# A minibinder against the protein component of ribonuclease P, residue by residue

The target is the ribonuclease P protein component from Spirochaetia, possibly one domain of it. This protein partners an RNA that matures transfer RNA, and the site considered here has the strongly basic character expected of an RNA-binding protein. Lysines and arginines crowd a surface that also exposes several phenylalanines and a few small residues. The chemical problem is therefore a double one: a binder must cover greasy, aromatic ground while living among many positive charges. Every structure and every change in binding described below comes from computation; none has been measured.

The binder is a 64-residue helical minibinder. Each step makes one swap in the best design so far, called the baseline, and compares the result with it.

Target sequence: MSSSYGYQEWSQSAESPSKQRTSCSQCFRSGIPQIISSIKRATLKGKNAFSELFARGRRYQARFTAIRALAVDDSESRFAFCVSRKTGNAVVRNRIRRKCRVSLEPLIPQMPPGWHIALFPNRAWTDLPPEKGTRELEWLLRKAGIQLVASPEKQPDT

Starting binder: SARRERIFRRGVRRFNRALDRGDLAAAERAMRRMLRRMGVDVTDDEFNAFMRAVRNGDYADEDD

Structure prediction before any mutation:
């Protein structure tokens, strides 16, 4: 008797590319893949924005990550991922950046506008499960005074 | 304070000018001097990570 029996049935009967069928042109107007779009729009760019964030942003530190956060006059909130050379070579640094981005994704829809944030993940991110990364980033954002909108399905009472 | 804002504006101007010329060493010096004069506490690791991100001109995965 094996419980993997159900997982095999579920994963085999589902068309893994079925999302691509339905997310093509119909999502442009109402069901847009907001998560992908939000990450691209959420990228901090520009020398002036970076300089201001470094000079005026408040620093908050946790076990695996430090951030600098600054309240700004921007219709969106934007993020930069700053990975130190001491975490590894370019391949390792890109992996850490991607893992940190994956952990940030569930929080993007919860962000209010008007924040610029630089994230400084350390080497521990190479082995960090995505859910633990998300928990740490959420904690840091709340410490910075950012009011995240909790998922309505998950927060019946707090 | 008005003095900190003048230091910031001057430092950013020099930083941007150096970056526009491709003079990364001058850009690093300008940023480091500005932060020191403003009393901003930045570790060497944070500064180097910041400058590397600026040097690459890419803070997110755009086409990679």
């Amino acid at each position: 008797m094996s419980s993997s029996y159900g997982y095999q049935e579920w994963s085999q009967s589902a068309e893994s590319p079925s999302k691509q069928r339905t997310s093509c042109s119909q999502c442009f107007r109402s069901g847009i893949p907001q998560i992908i779009s939000s990450i691209k729009r959420a990228t901090l760019k520009g020398k002036n924005a970076f300089s201001e964030l470094f000079a005026r942003g408040r620093r908050y530190q946790a076990r695996f990550t430090a951030i600098r956060a600054l309240a700004v006059d921007d219709s969106e909130s934007r993020f930069a991922f700053c990975v130190s050379r001491k975490t590894g070579n370019a391949v390792v640094r890109n992996r850490i950046r991607r893992k940190c981005r994956v952990s940030l994704e569930p929080l993007i829809p919860q962000m209010p506008p008007g924040w610029h944030i630089a994230l400084f993940p350390n080497r521990a991110w190479t082995d960090l499960p995505p859910e633990k990364g998300t928990r740490e980033l959420e904690w840091l954002l709340r410490k910075a005074g950012i009011q995240l909108v909790a998922s309505p399905e998950k927060q019946p009472d707090t | 304070s008005a003095r900190r804002e003048r230091i910031f504006r001057r430092g950013v101007r020099r930083f941007n000018r150096a970056l526009d010329r491709g003079d990364l060493a001058a850009a690093e010096r300008a940023m480091r001097r500005m932060l020191r004069r403003m009393g901003v506490d930045v570790t060497d690791d944070e500064f180097n990570a910041f400058m590397r991100a600026v040097r690459n001109g890419d803070y997110a995965d755009e086409d990679d």

In the starting model, binder helix 1 lies near target K47, E52 and A55. Helix 2 covers target F54 and A55. Helix 3 runs past target F50, F120 and a group of arginines, and the chain ends in a loop.

## Step 1: R55L

Binder R55 sits on helix 3, where its positive charge lies close to that of target R85. The swap to leucine removes the charge and leaves a greasy side chain of moderate size. Predicted binding is essentially unchanged, and the baseline stays as it is. L55 finds no lasting partner on the target, and the modelled pose shifts. Losing a like-charge neighbour may be offset by gaining nothing in its place, though the shift makes this hard to judge.

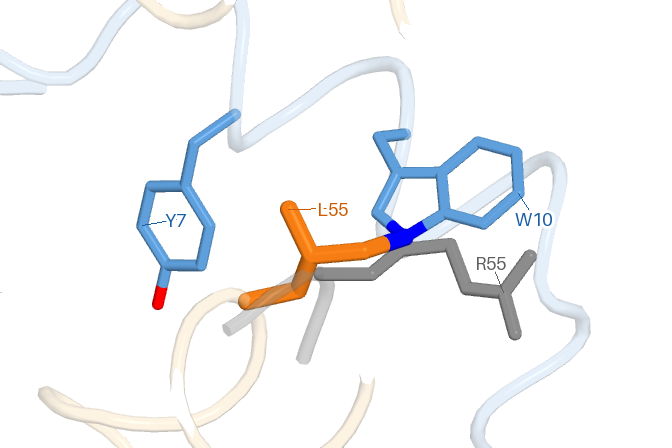
R55L, with the old side chain in gray, the new one in orange and target residues Y7 and W10 in blue; the old binder is laid onto the new pose. Only one of the repeated predictions is pictured each time, with dashes for its possible hydrogen bonds; the text follows the consensus of the predictions, so the two can differ.

## Step 2: L35T

On helix 2, binder L35 rests against target F54 and A55. Threonine is smaller and carries a hydroxyl group. The modelled interaction is about as strong as before, so L35 is kept. T35 still touches target F54 but loses A55, while binder M31 newly reaches F54. That added contact may make up for the lost greasy surface.

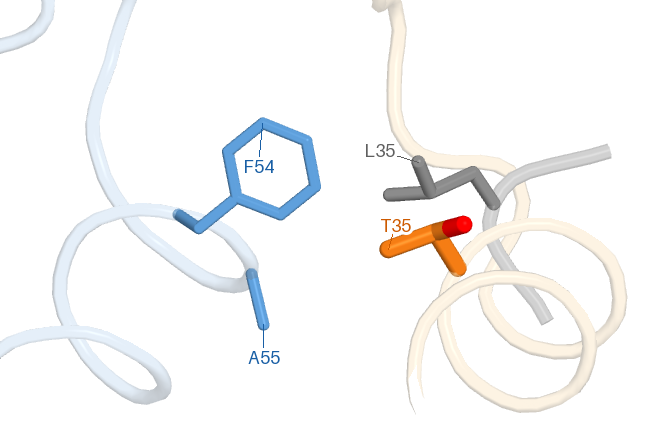
L35T beside target residues F54 and A55.

## Step 3: A49L

Binder A49 lies on helix 3 against target C82, S84 and F120. Leucine keeps the greasy character but adds bulk. This swap is expected to hurt binding badly, and the baseline keeps its alanine. The model no longer settles on a trustworthy placement for the binder, so no new contacts can be read. The likeliest reason is size: a methyl group fits a space that a longer side chain does not.

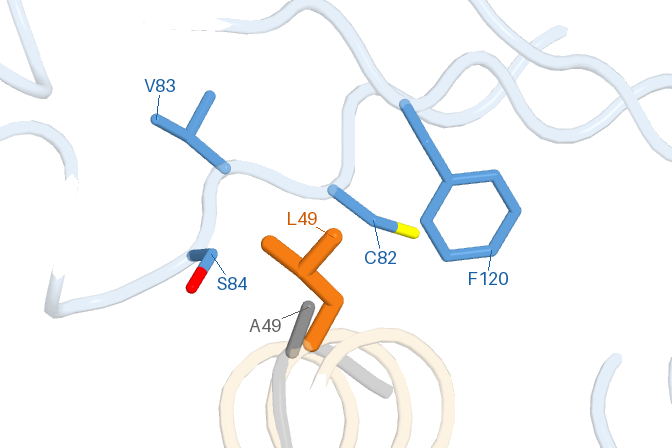
A49L near target residues C82, V83, S84 and F120, with the variant laid onto the earlier design's pose.

## Step 4: D41N

In the loop after helix 2, the backbone of binder D41 makes a hydrogen bond to target R68. Asparagine has nearly the same shape as aspartate but no charge. Computed binding holds level, and D41 stays in the baseline. The hydrogen bond to R68 is still there, as might be expected of a contact made by the backbone rather than the side chain. The negative charge here seems to contribute little.

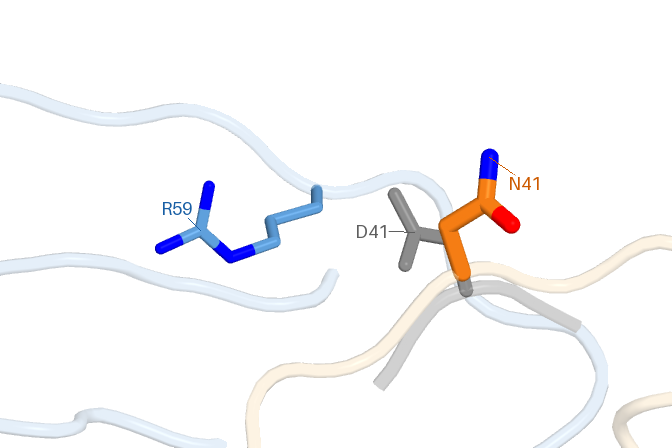
D41N, shown with target residue R59.

## Step 5: N48D

Binder N48, on helix 3, has no lasting contact with the target, although target S84 and R85 are nearby. The swap to aspartate barely alters the size but introduces a negative charge. It makes a better predicted binder, and D48 is carried forward into the new baseline. The D48 side chain forms a salt bridge with target R85, hydrogen-bonds to that residue's backbone and lies against S84 and R85. Binder F8 also gains a contact with target S51. An acid facing an arginine is the natural inference for the gain.

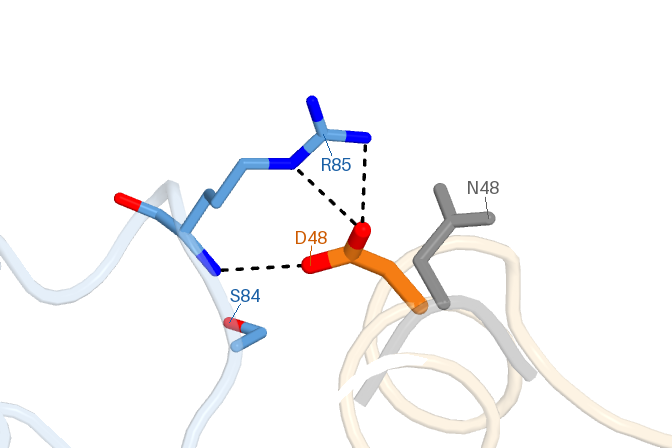
N48D with target residues S84 and R85.

## Step 6: D48P

The same position is now tested with proline. In the baseline, D48 holds target R85 through a salt bridge and a hydrogen bond to its backbone, and it also touches S84. Predicted binding collapses with P48, and D48 remains. The binder has no reliable modelled placement. Proline removes the acid and is also a poor fit within a helix, so either effect, or both, could be responsible.

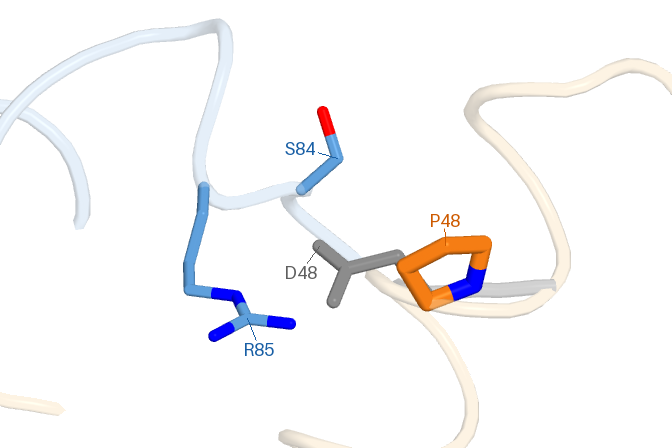
D48P near target residues S84 and R85, with the variant laid onto the earlier design's pose.

## Step 7: E62D

Binder E62 is in the tail near the end of the chain, where it forms a salt bridge with target R101. Aspartate keeps the charge on a side chain one carbon shorter. The two versions are predicted to bind about equally well, and E62 is retained. D62 has only marginal contact with R101, which fits its shorter reach. Elsewhere, binder E46 gains packing on target R59 and F8 loses S51. The salt bridge in the tail therefore appears to carry little weight.

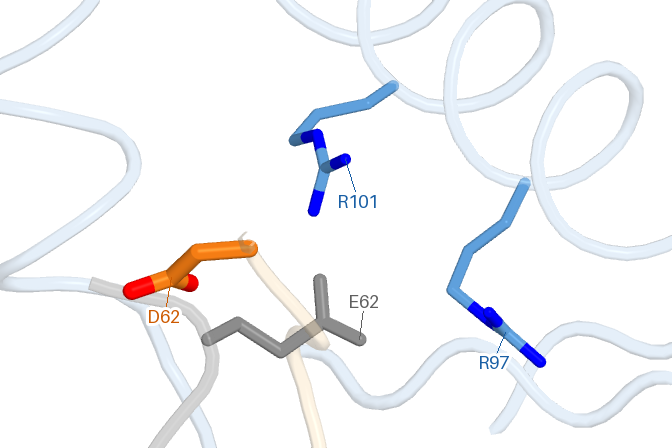
E62D with target residues R97 and R101.

## Step 8: F8W

On helix 1, binder F8 sits among target S51, E52, A55 and R56. Tryptophan is also aromatic, but larger. It gives a poorer predicted binder, so the phenylalanine stays. W8 keeps its contacts with E52 and R56 but loses those with S51 and A55. Binder E46 picks up target R59, while V40 lets go of A55. The wider ring system probably fits less well beside these small residues.

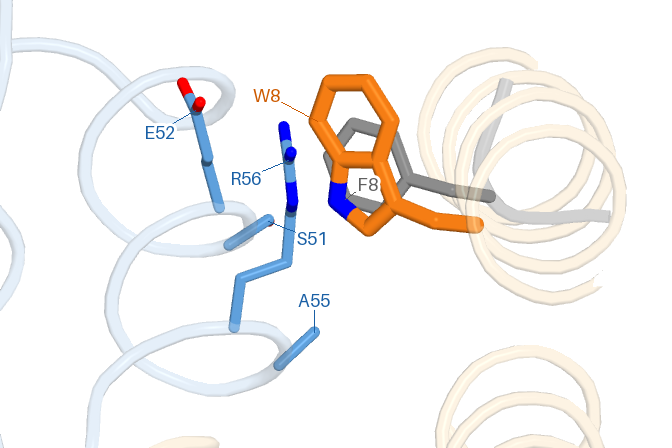
F8W among target residues S51, E52, A55 and R56.

## Step 9: A49R

Binder A49 is changed again, this time to arginine. In the current baseline the alanine touches target C82, V83, S84 and F120. Arginine brings both length and positive charge. The modelled interaction becomes far weaker, and A49 is kept. As with leucine, the model gives no dependable placement. Bulk is the feature the two failed swaps share; a positive charge near a basic surface may add to the problem here.

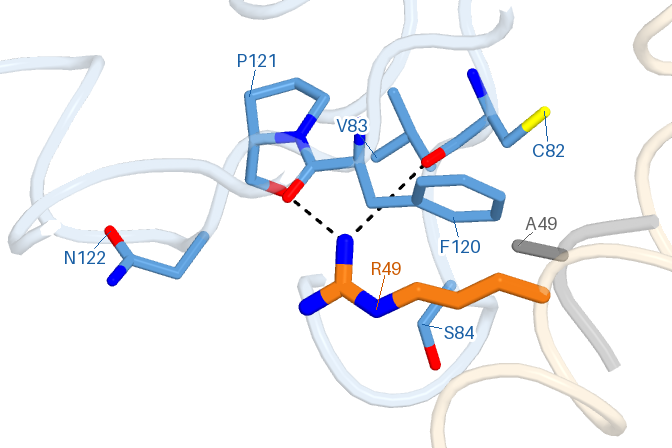
A49R with target residues C82, V83, S84, F120, P121 and N122.

## Step 10: M34F

Binder M34, on helix 2, only grazes target A55. Phenylalanine swaps a flexible side chain for a rigid aromatic ring. The change is predicted to impair binding, and M34 stays. F34 makes no steady contact with the target, and the neighbouring M38 loses its packing on A55. The stiffer ring may disturb how this part of the helix sits, but the contacts show only the loss.

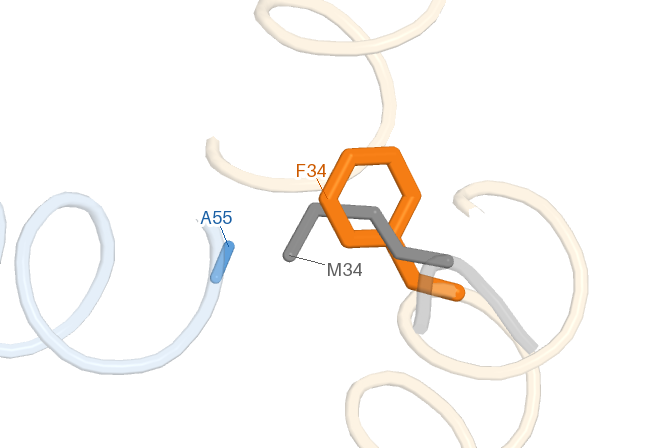
M34F beside target residue A55.

## Step 11: R52E

Binder R52 lies on helix 3 against target R85, with its positive charge close to those of both R85 and R93. Glutamate reverses that charge at similar reach. Computed binding goes up by a large margin, and E52 joins D48 in the new baseline. E52 still lies against R85 and now forms a salt bridge with R93. Around it, binder M31 reaches target S51, D48 hydrogen-bonds to S84 in place of its earlier packing there, and D58 touches F50, while A53 gives F50 up. Replacing repulsion with attraction is the plainest explanation.

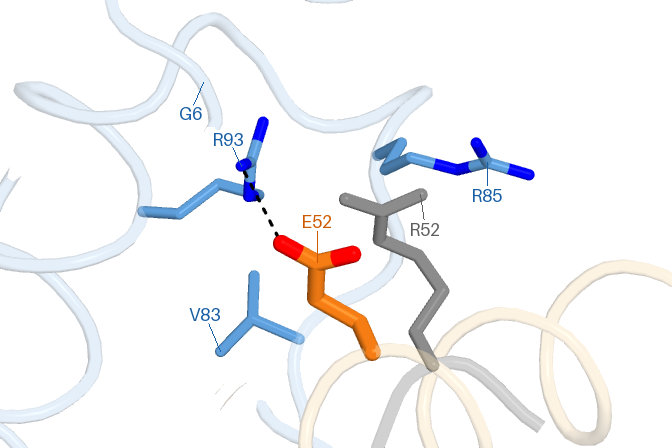
R52E with target residues G6, V83, R85 and R93.

## Step 12: A60G

Binder A60 is in the closing loop, where its backbone hydrogen-bonds to target K45. Glycine removes only a methyl group. Even so, this swap is expected to hurt severely, and the baseline keeps A60. G60 merely brushes target K45 and G46, the hydrogen bond is gone, and binder D58 loses its contact with F50. Glycine makes a chain more flexible, which may leave this loop less able to hold its place.

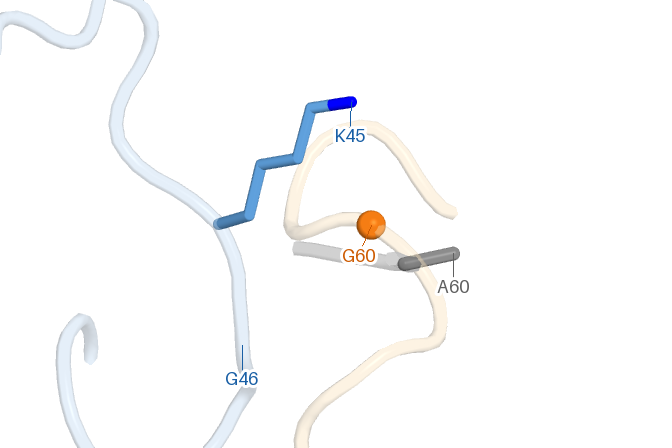
A60G near target residues K45 and G46.

## Step 13: D58Y

Two residues earlier in that loop, the backbone of binder D58 hydrogen-bonds to target K45, and the residue also touches F50. Tyrosine is large and aromatic, and uncharged. Predicted binding weakens, so D58 is retained. Y58 turns to target R97, with a hydrogen bond and packing, and binder A53 and V54 both gain F50. The hydrogen bonds to K45 from residues 58 and 60 are lost, however. The new contacts apparently do not repay the lost hold on K45.

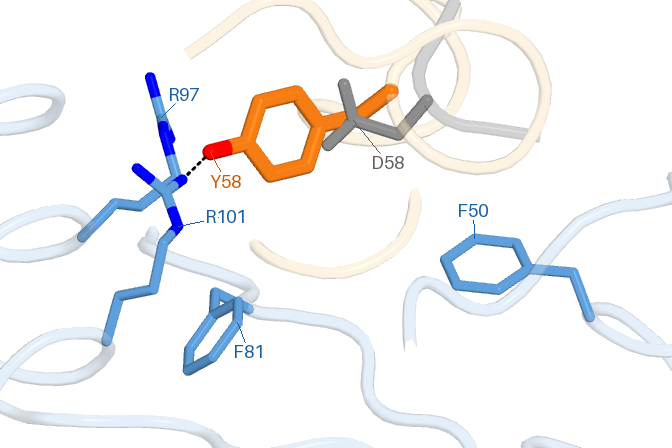
D58Y with target residues F50, F81, R97 and R101.

## Step 14: E46D

Binder E46, on helix 3, forms salt bridges with target R59 and R68 and lies against F54 and F120. Aspartate offers the same charge on a shorter side chain. No real change in binding is predicted, and E46 stays in the baseline. D46 keeps its salt bridge with R59 and its contact with F120, but loses R68 and F54; binder V40 also loses A55. The retained charge may be what matters most, although no uncharged residue is tried here.

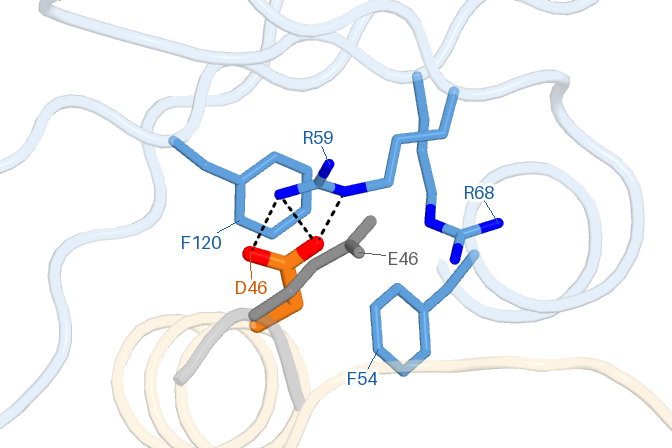
E46D with target residues F54, R59, R68 and F120.

## Step 15: R55H

Binder R55 still has its positive charge near target R85. Histidine is shorter, aromatic and usually less charged. The result is a poorer predicted binder, and R55 remains. H55 has only slight contact with R85. Binder D48 regains packing on S84, and F50 and A53 gain S51 and F50 respectively, but L19 loses K47, M31 loses S51 and D58 loses F50. Easing a like-charge contact does not help by itself here, and the contacts do not settle why.

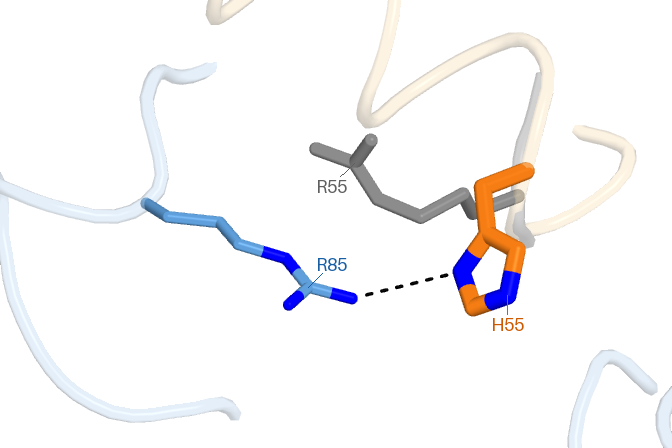
R55H beside target residue R85.

## Step 16: A49L on the current baseline

Leucine returns at position 49, now alongside D48 and E52. The alanine it replaces touches target C82, V83, S84 and F120. Once more the modelled interaction becomes far weaker, and A49 is kept. No trustworthy placement emerges, just as before the two acids were in place. That repetition supports the inference that room is short at this position.

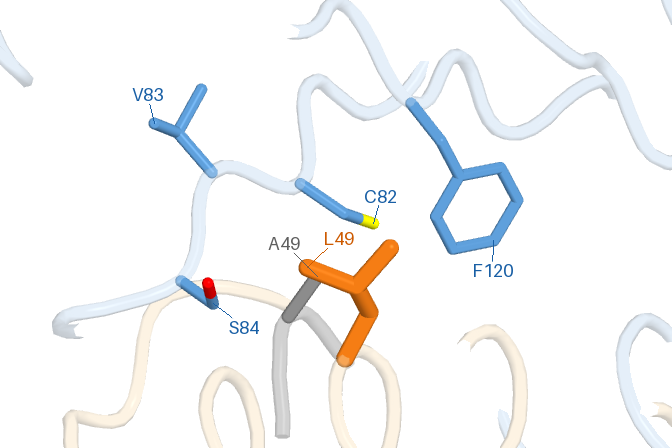
A49L with target residues C82, V83, S84 and F120.

## Step 17: D58V

The last swap returns to binder D58, with its backbone hydrogen bond to target K45 and its contact with F50. Valine is greasy, branched and uncharged. Predicted binding drops steeply, and D58 stays. V58 packs on target K47, and binder A53 and V54 gain C82 and F50. In exchange, the loop loses its hydrogen bonds to K45 and G46, along with the packing of Y59 on F50. As with tyrosine, losing the loop's anchoring is the likely cost.

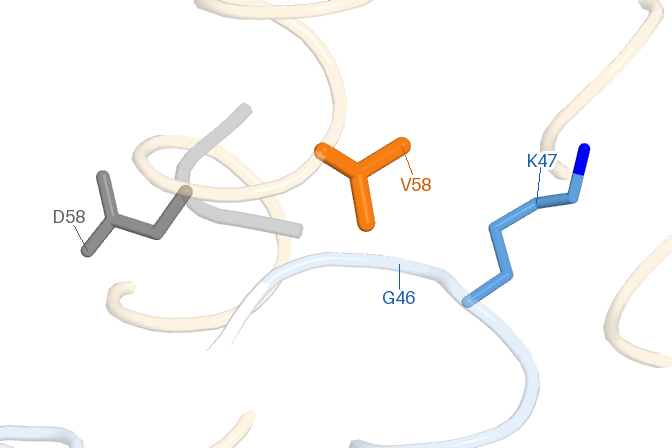
D58V with target residues G46 and K47; the old binder is laid onto the new pose.

## The final design

The best design overall is the baseline set at R52E. It differs from the start by two swaps, N48D and R52E, and is predicted to bind far better than the starting binder, with a confidently modelled interface.

Final binder: SARRERIFRRGVRRFNRALDRGDLAAAERAMRRMLRRMGVDVTDDEFDAFMEAVRNGDYADEDD

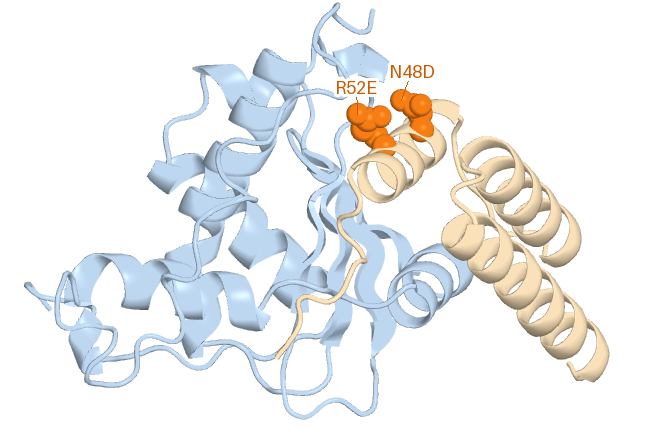
The whole final complex, with the target in pale blue, the binder in pale orange and the side chains that differ from the start shown as orange spheres.

## What this target wants from a binder

The predictions favor acids on helix 3 where the target presents arginines. D48 faces R85 and E52 faces R93, and each swap to an acid improves predicted binding when made alone. E46 serves R59 and R68, and aspartate does about as well there. An acid is not valuable everywhere, though: neutralizing D41 or shortening E62 changes little.

Between these charges, position 49 calls for a small side chain. Alanine fits against C82, V83, S84 and F120, while leucine and arginine both fail badly. Proline is best avoided at position 48.

The greasy side of the interface favors F8 over the larger tryptophan and M34 over phenylalanine. L35 covers F54 and A55 but tolerates threonine, so that contact seems less demanding.

The closing loop deserves as much care as the helices. D58 and A60 hold K45 through their backbones, and Y59 covers G46, K47 and F50. Glycine at 60, or tyrosine or valine at 58, is predicted to cost binding as those backbone contacts disappear.

Position 55 remains open. Its arginine still sits near R85, yet leucine brings no gain and histidine is predicted to be worse. Removing a like charge is thus no guaranteed improvement; the clearest gains come where an acid also finds a basic partner.